# A nanobody against 8-oxo-dGTP diphosphatase

An arginine on a helix of 8-oxo-dGTP diphosphatase met a tyrosine, an asparagine and an aspartate of the starting nanobody, with a proline and several valines close by. The structures and binding effects described here may be plausible, but all were computed and none was measured.

Target sequence: MQRYAGVVARYDGMVALVREEYHAWDAPYWNLPSGAVEDGEVPASGAARELREESGLRAAAGELELVWTTRTVADGRATSRSWNYLVDVADPAFAVDDPDGSVMEVRWFPVPDAVRLLGEMPYPPIAVPAVDYLTSGVPGRNWVFTLADANWTWSS

Starting nanobody: EVQLVESGGGLVQAGGSLRLSCAASGFTISKALLTWYRQAPGKEREWVAAINTDGRTEYADSVKGRFTISRDNSKNTVYLQMNSLKPEDTAVYYCNVILIREGGRIRDYWGQGTQVTVSS

This is the structural model for those sequences.
Amino acid sequence: MQRYAGVVARYDGMVALVREEYHAWDAPYWNLPSGAVEDGEVPASGAARELREESGLRAAAGELELVWTTRTVADGRATSRSWNYLVDVADPAFAVDDPDGSVMEVRWFPVPDAVRLLGEMPYPPIAVPAVDYLTSGVPGRNWVFTLADANWTWSS
Amino acid sequence: EVQLVESGGGLVQAGGSLRLSCAASGFTISKALLTWYRQAPGKEREWVAAINTDGRTEYADSVKGRFTISRDNSKNTVYLQMNSLKPEDTAVYYCNVILIREGGRIRDYWGQGTQVTVSS
């Protein structure tokens, strides 16, 4: 079971996105600052660490508000979970220190621009909850994504 | 089909006010992310203000405190109240709508724009 954490980082009504390459996809895509939660790491701590690594933005794990979760199920087996947080950052300056080298760029976007960019992401467990949250502002959804016959379905 | 019709633009002196309207048809505005953008000649279109489906508003730093986005669900209309106008606010103002359709796909709609000219 893989565990992931992501962050909606805000400054002055803007949202931070990172442009990353993914091995499974044919092009880089914009995504929230995010990554794998390490063994023994609490998800909020993983979120804060990934935010710093991918963007240079700083927030204490205790400042992060959980706003949605996901679970993925493939062929009847649980495959991943994610915890996704909201934070207002005090310092908007970017500095990428990405040990994996996957982050190509980080930028601030107005919410509607971020929605368009996240909507282009070809992985529904990332794109669907992020677009929903940024469009509605409604926290608290716990999404379940099911992969069967190469097709995703979901509920929340 | 979805239509967006902006109105309320015009010529105004610096320090003045205007109220833009965007009348929408073909969808319910309370279910959409509603946005104003603007574009000055020779410049890229820039975001001005947004109101999400839950009614939360956001503003570009250059207009914060002077502009107010709002909606009237009974008239299916979104507004931009612009106060303390400056010459640098001169632009064509566009109404924009993002809807989430079945299957998680977004649909993106734009109005034709209304000219705002602020004279010094």
């Amino acid at each position: 079971m893989q565990r992931y954490a992501g962050v909606v980082a805000r400054y002055d009504g803007m949202v931070a996105l990172v442009r990353e390459e993914y091995h499974a996809w044919d092009a880089p895509y914009w995504n929230l600052p995010s990554g794998a939660v390490e063994d023994g790491e609490v998800p909020a701590s993983g979120a804060a660490r990934e935010l710093r690594e991918e963007s240079g933005l700083r927030a204490a794990a205790g400042e992060l508000e959980l706003v949605w979760t996901t679970r993925t199920v493939a062929d009847g087996r649980a495959t991943s979970r994610s915890w996704n947080y909201l934070v207002d950052v005090a310092d908007p300056a970017f500095a990428v220190d990405d040990p994996d080298g996957s982050v190509m760029e980080v930028r601030w976007f107005p919410v509607p621009d971020a929605v368009r960019l996240l909507g282009e992401m070809p992985y529904p467990p990332i794109a669907v909850p992020a677009v929903d949250y940024l469009t509605s502002g409604v926290p608290g959804r716990n999404w379940v994504f099911t992969l069967a016959d190469a097709n995703w379905t979901w509920s929340s | 089909e979805v239509q967006l019709v902006e109105s309320g633009g015009g010529l105004v002196q610096a320090g003045g006010s205007l109220r833009l309207s965007c009348a929408a048809s073909g969808f319910t505005i309370s279910k959409a992310l509603l946005t104003w953008y603007r574009q000055a000649p020779g410049k890229e279109r820039e975001w001005v203000a947004a109101i999400n489906t839950d009614g939360r508003t956001e503003y570009a730093d250059s207009v914060k405190g002077r502009f107010t986005i709002s909606r009237d669900n009974s008239k299916n209309t979104v507004y931009l109240q612009m106060n303390s106008l400056k010459p640098e606010d001169t632009a064509v103002y566009y109404c924009n709508v993002i809807l989430i359709r079945e299957g998680g796909r977004i649909r993106d709609y734009w109005g034709q724009g209304t000219q705002v000219t602020v004279s010094s």

Numbering runs sequentially along each chain, without an antibody scheme. Every mutation was in the nanobody, and each mutant was made from, and compared with, the working design, the best one up to that point.

## The helix bearing target P112 and R116

D54N with D108F was predicted to impair binding severely, and no reliable complex emerged. In CDR2, D54 had formed a backbone hydrogen bond with target S136. In CDR3, D108 had formed a salt bridge with target R116, which phenylalanine cannot do, although the two mutations were not tested apart.

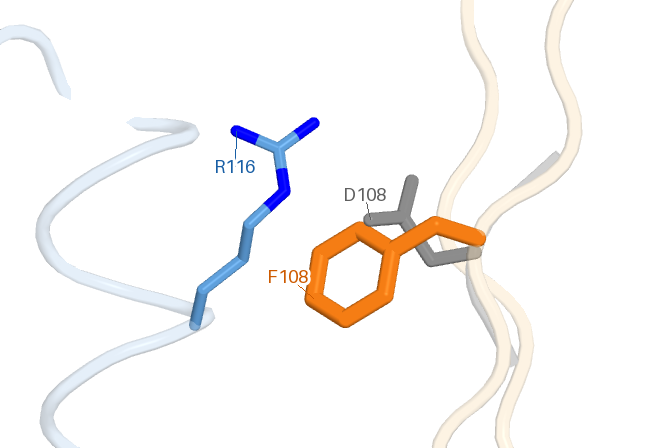
D108F near target R116, with the mutant overlaid on the earlier pose; in close-ups, old side chains are gray, new ones orange and target residues blue. Throughout, dashed lines are the polar contacts of just the one model drawn; the text follows the consensus of the predictions, so the two can differ.

L33V with I98D also ranked far lower and could not be placed with confidence. L33 in CDR1 had lain against target P112 and T135, and I98 in CDR3 against target P112, V115 and R116. Shortening one side chain and putting a charge on the other probably spoiled this largely nonpolar contact.

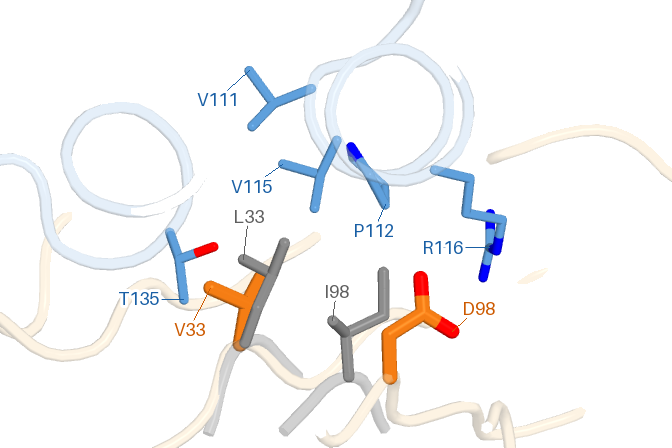
I98D and L33V, overlaid on the earlier pose, near target P112, V115, R116 and T135.

## CDR2 and the surface around target S136 and R10

N52T was predicted to improve binding and was carried forward. The threonine kept the asparagine's hydrogen bond to the target S136 backbone and added contact with target T135. Nearby, binder T53 gained a hydrogen bond to that backbone and D54 reached target G137, suggesting that the compact hydroxyl-bearing side chain let CDR2 settle closer.

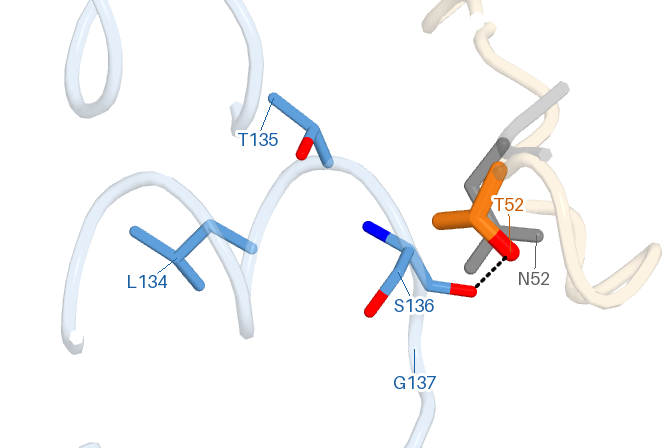
N52T beside target T135, S136 and G137.

T52L with D54F underperformed badly in silico. The leucine met target V111 instead of T135 and S136, while the phenylalanine rested on target S136 and V138. Both positions lost their hydrogen bonds to S136, and the new hydrophobic contacts apparently did not compensate.

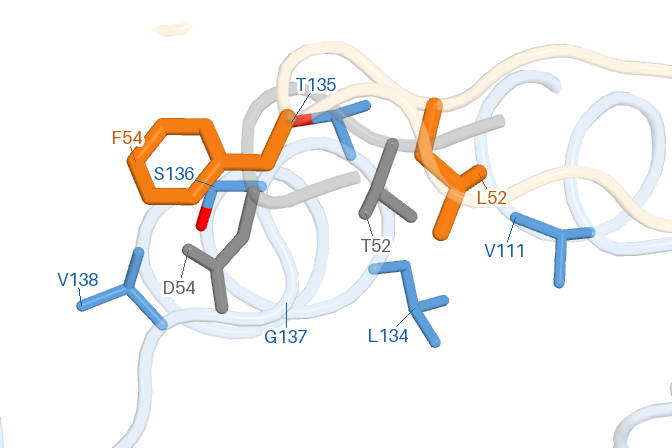
D54F and T52L among target V111, T135, S136 and V138.

A much weaker binder was expected from T35F with T52M, which yielded no trustworthy pose. T35 in CDR1 had sat against target P112, where a ring may not fit, and methionine lacks the hydroxyl that T52 offered the target backbone. Either could have been responsible.

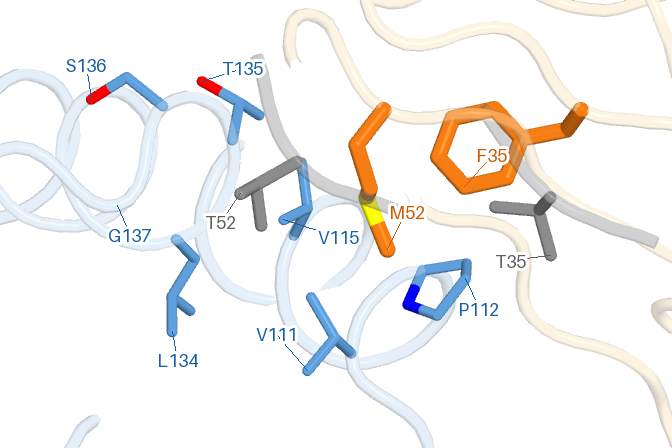
T52M and T35F near target P112, T135 and S136.

T53A with E58D, both in CDR2, ranked higher and became the working design. A53 gave up a hydrogen bond to target S136 but kept its backbone bond to target T135. The shorter D58 preserved the salt bridge with target R10 and the contact with target G13. Binder I100 newly reached target D132, but the contacts did not clearly explain the gain.

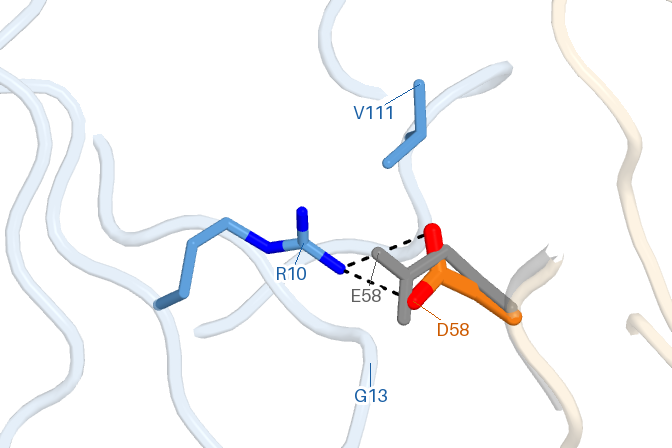
E58D beside target R10, G13 and V111.

For D58Y with D108E, the prediction was greatly impaired binding. Y58 traded the salt bridge with target R10 for contact with target V111. E108, though still acidic, leaned on target R116 without forming a salt bridge, and binder N96 lost its hydrogen bond to that arginine. Charge alone seemed insufficient to preserve the pairing.

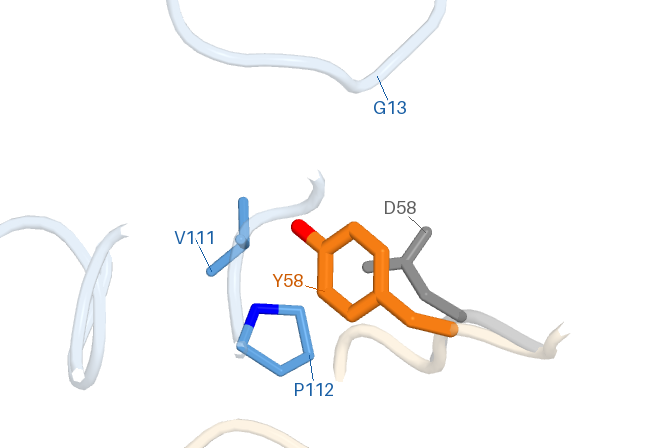
D58Y near target G13, V111 and P112, with the old binder overlaid on the new pose.

L33E with D58I ranked far below the working design, with no dependable pose. It put a carboxylate where leucine had covered target V111, P112 and T135, and removed the one that had paired with target R10. Both plausibly mismatched the surface opposite.

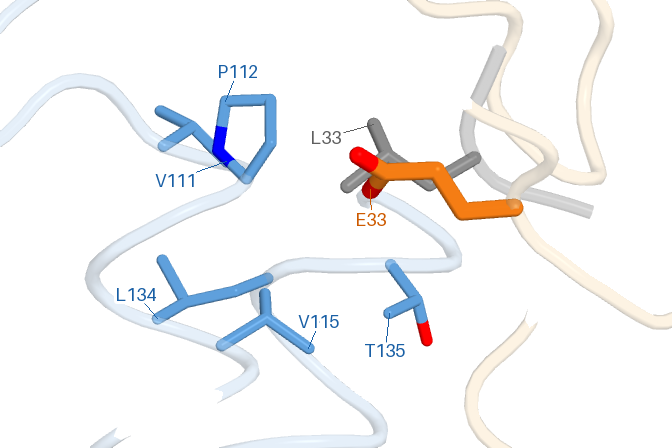
L33E near target V111, P112 and T135.

A50R alone was expected to give a much weaker binder. The CDR2 alanine had only grazed target P112, whereas arginine reached V111 and hydrogen-bonded to the G13 backbone of the target. However, framework Y37 lost its hydrogen bonds to target D113 and R116, and framework W47 left target P112. The long side chain probably pried the framework away.

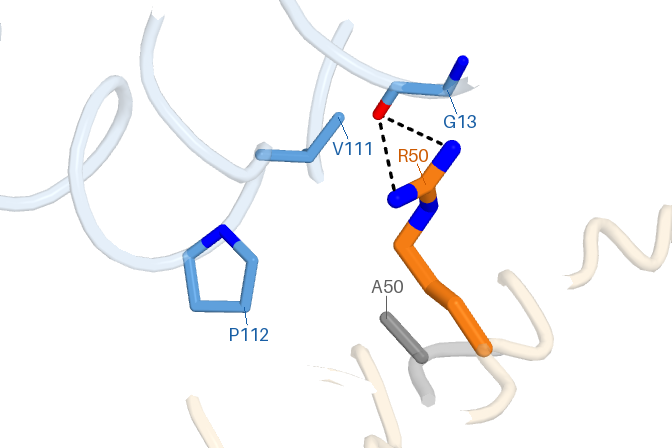
A50R among target G13, V111 and P112.

## The edge of the site at target T135

A32V, in CDR1, underperformed by a wide margin in silico. Alanine had brushed target T135, while valine held no lasting contact. The pose moved, separating binder Y37, W47 and T52 from target P112, M14 and T135, respectively. The branched side chain may have acted indirectly, through the shape of the loop.

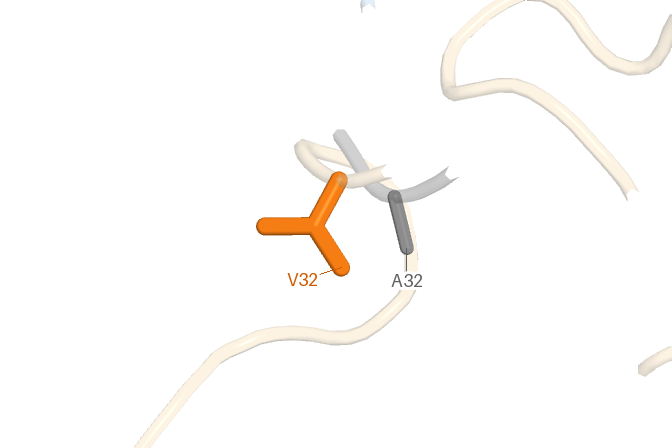
A32V, with no target residue close enough to be drawn.

T52I was predicted to impair binding. Isoleucine is branched like threonine but larger and without a hydroxyl. It lost the hydrogen bond to target S136 and only skimmed target residues L134 to G137, suggesting that branching alone did not account for threonine's advantage.

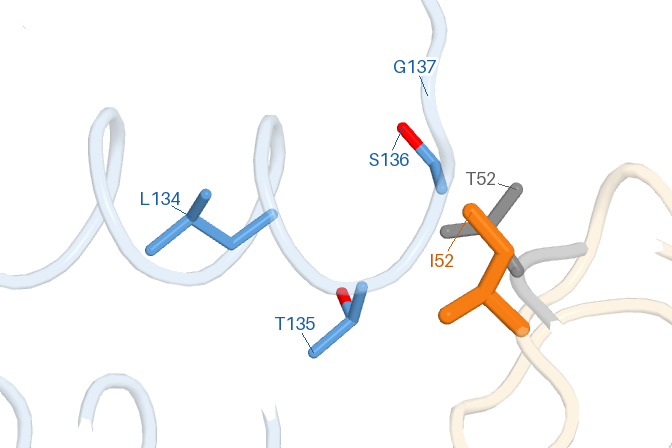
T52I beside target L134, T135, S136 and G137.

## CDR3 around target R116

Y59F with D108N ranked much lower. Y59 in CDR2 had made only glancing contact with target D12, and F59 made none consistently. The neutral N108 scarcely reached target R116, and the pose shifted. Loss of the salt bridge was a likely contributor, though it was not isolated.

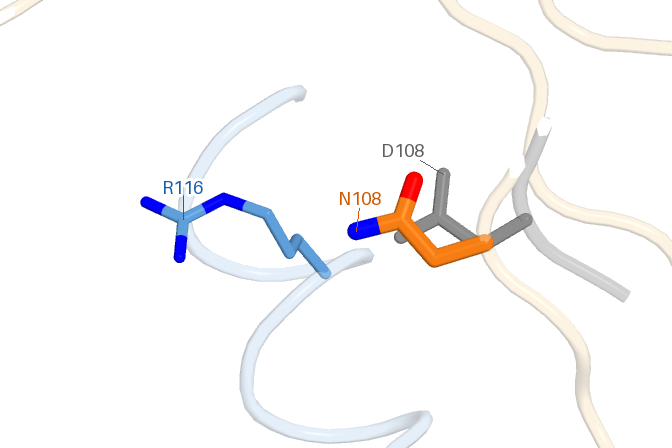
D108N near target R116, with the old binder overlaid on the new pose.

N96Q with D108G, both in CDR3, was likewise predicted to impair binding sharply. The longer Q96 did not keep the hydrogen bond to target R116, and glycine could offer no salt bridge. Binder Y37 and I98 also lost hold of the arginine, suggesting that its partners supported one another.

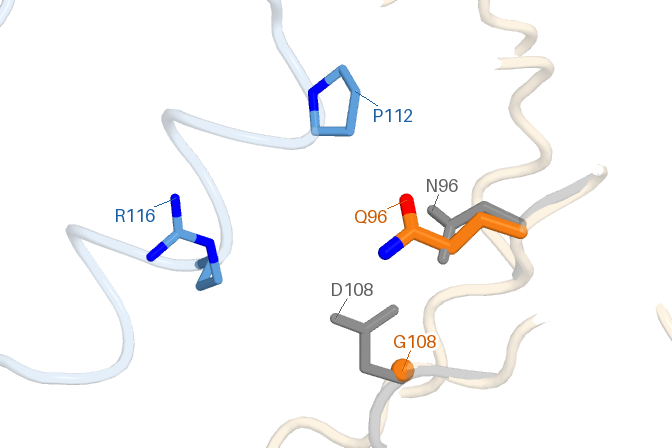
N96Q and D108G near target P112 and R116.

## The patch at target V128 and W154, and its neighbours

D54N with G104F outperformed the working design in silico and replaced it. N54 kept the backbone bond to target S136 and added a hydrogen bond to the target G137 backbone. In CDR3, glycine had hardly reached target V128 and W154, whereas F104 covered both, along with target G119, A127 and V131. The ring suited this nonpolar patch, but either mutation could have contributed. D54N's presence here also pointed to D108F as the likelier problem in the first mutant.

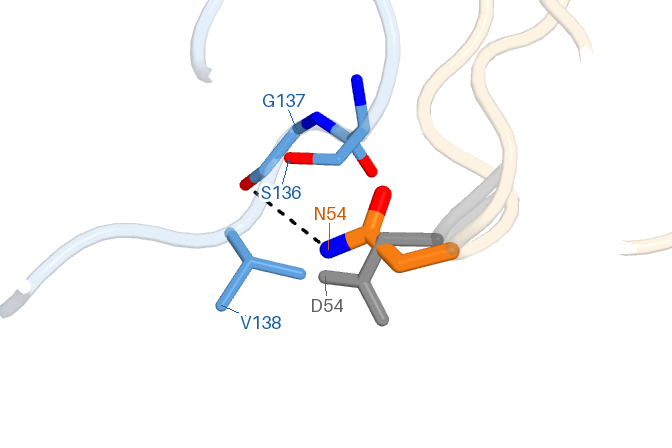
D54N beside target S136, G137 and V138.

F104V with I106N ranked lower. Valine retained target A127 and V128 but no longer spanned G119, V131 and W154. CDR3 position 106 made only faint contact before and after, so the reduced coverage at 104 was the more probable cause.

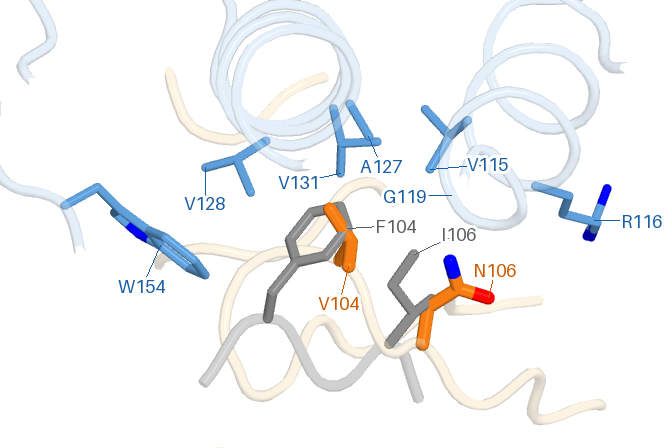
F104V and I106N near target V115, A127, V128, V131 and W154.

## The surface from target R10 to V131

D58W with N96L was expected to be a weaker binder. Tryptophan lay against target R10, G13 and V111, but the salt bridge was gone. Leucine could not hydrogen-bond to target R116, and binder I98 slipped off target V115 and R116. Added hydrophobic bulk apparently did not make up for the polar pairings.

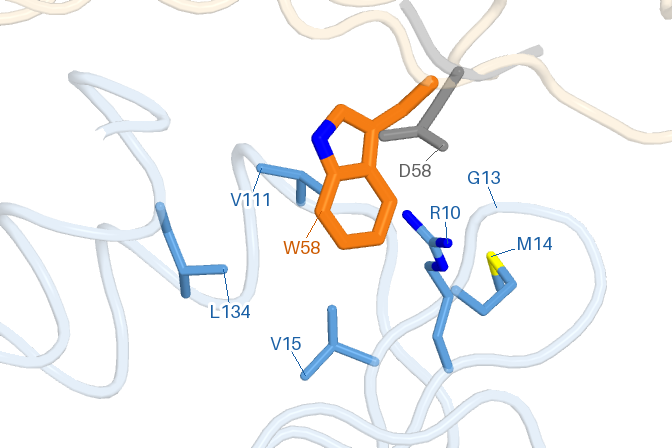
D58W near target R10, G13 and V111.

I98L with I100L, both in CDR3, ranked about level and was not adopted. L98 retained target P112, V115 and R116, while L100 kept target V131 and exchanged T135 for D132. These positions seemed to tolerate a different aliphatic shape of the same size.

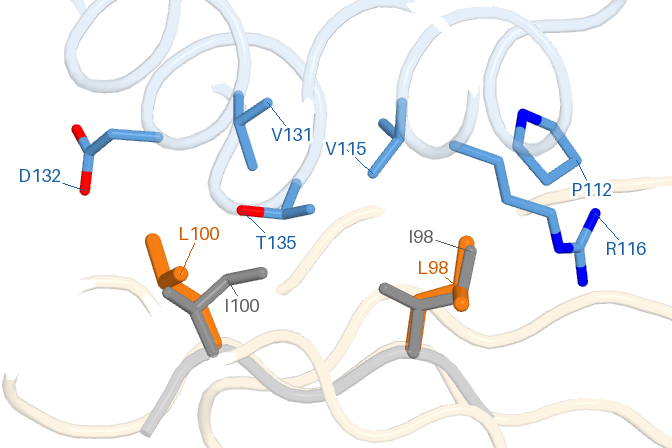
I98L and I100L against target P112, V115, R116, V131, D132 and T135.

T35W with D58S underperformed heavily in silico. W35 added contact with target V111, but binder L33 lost that residue and W47 lost target P112, as though the ring had crowded them out. S58 also gave up the salt bridge with target R10.

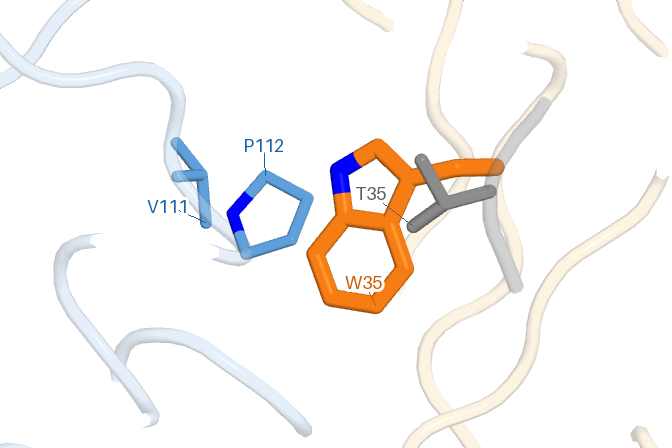
T35W against target V111 and P112.

## What the target wants

The best design carried N52T, T53A, D54N, E58D and G104F. It ranked far higher than the starting nanobody, with a confidently modelled interface.

Final nanobody: EVQLVESGGGLVQAGGSLRLSCAASGFTISKALLTWYRQAPGKEREWVAAITANGRTDYADSVKGRFTISRDNSKNTVYLQMNSLKPEDTAVYYCNVILIREGFRIRDYWGQGTQVTVSS

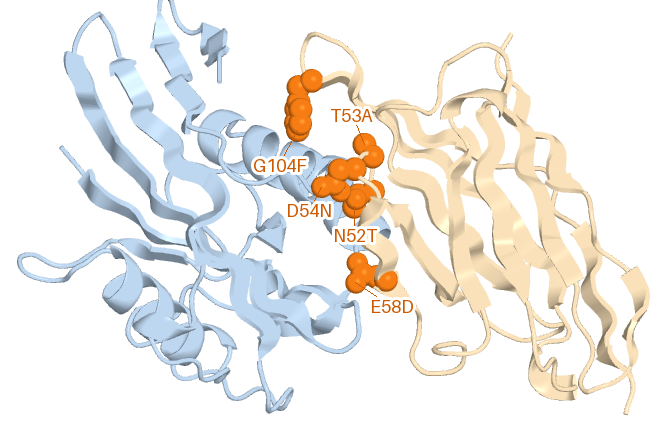
The final complex, with the target pale blue, the binder pale orange and side chains that differ from the start shown as orange spheres.

The predictions favor keeping both target arginines paired: R116 with binder D108, N96 and Y37, and R10 with an acid at binder position 58. Around target P112 and V115, they favor the close fit of binder L33, T35 and W47, with isoleucine or leucine at 98 and, toward target V131, at 100.

Along target T135 to G137, the favored CDR2 has threonine at 52 and backbone hydrogen bonds from A53 and N54. The nonpolar patch around target V128 and W154 appears to suit a large aromatic side chain such as binder F104.

The predictions argue against enlarging binder A32 or A50 and against a bulkier nonpolar residue at 52. They also disfavor rings at 35, acids at 33 or 98, and loss of either arginine's salt bridge, although those changes were only tested alongside other mutations.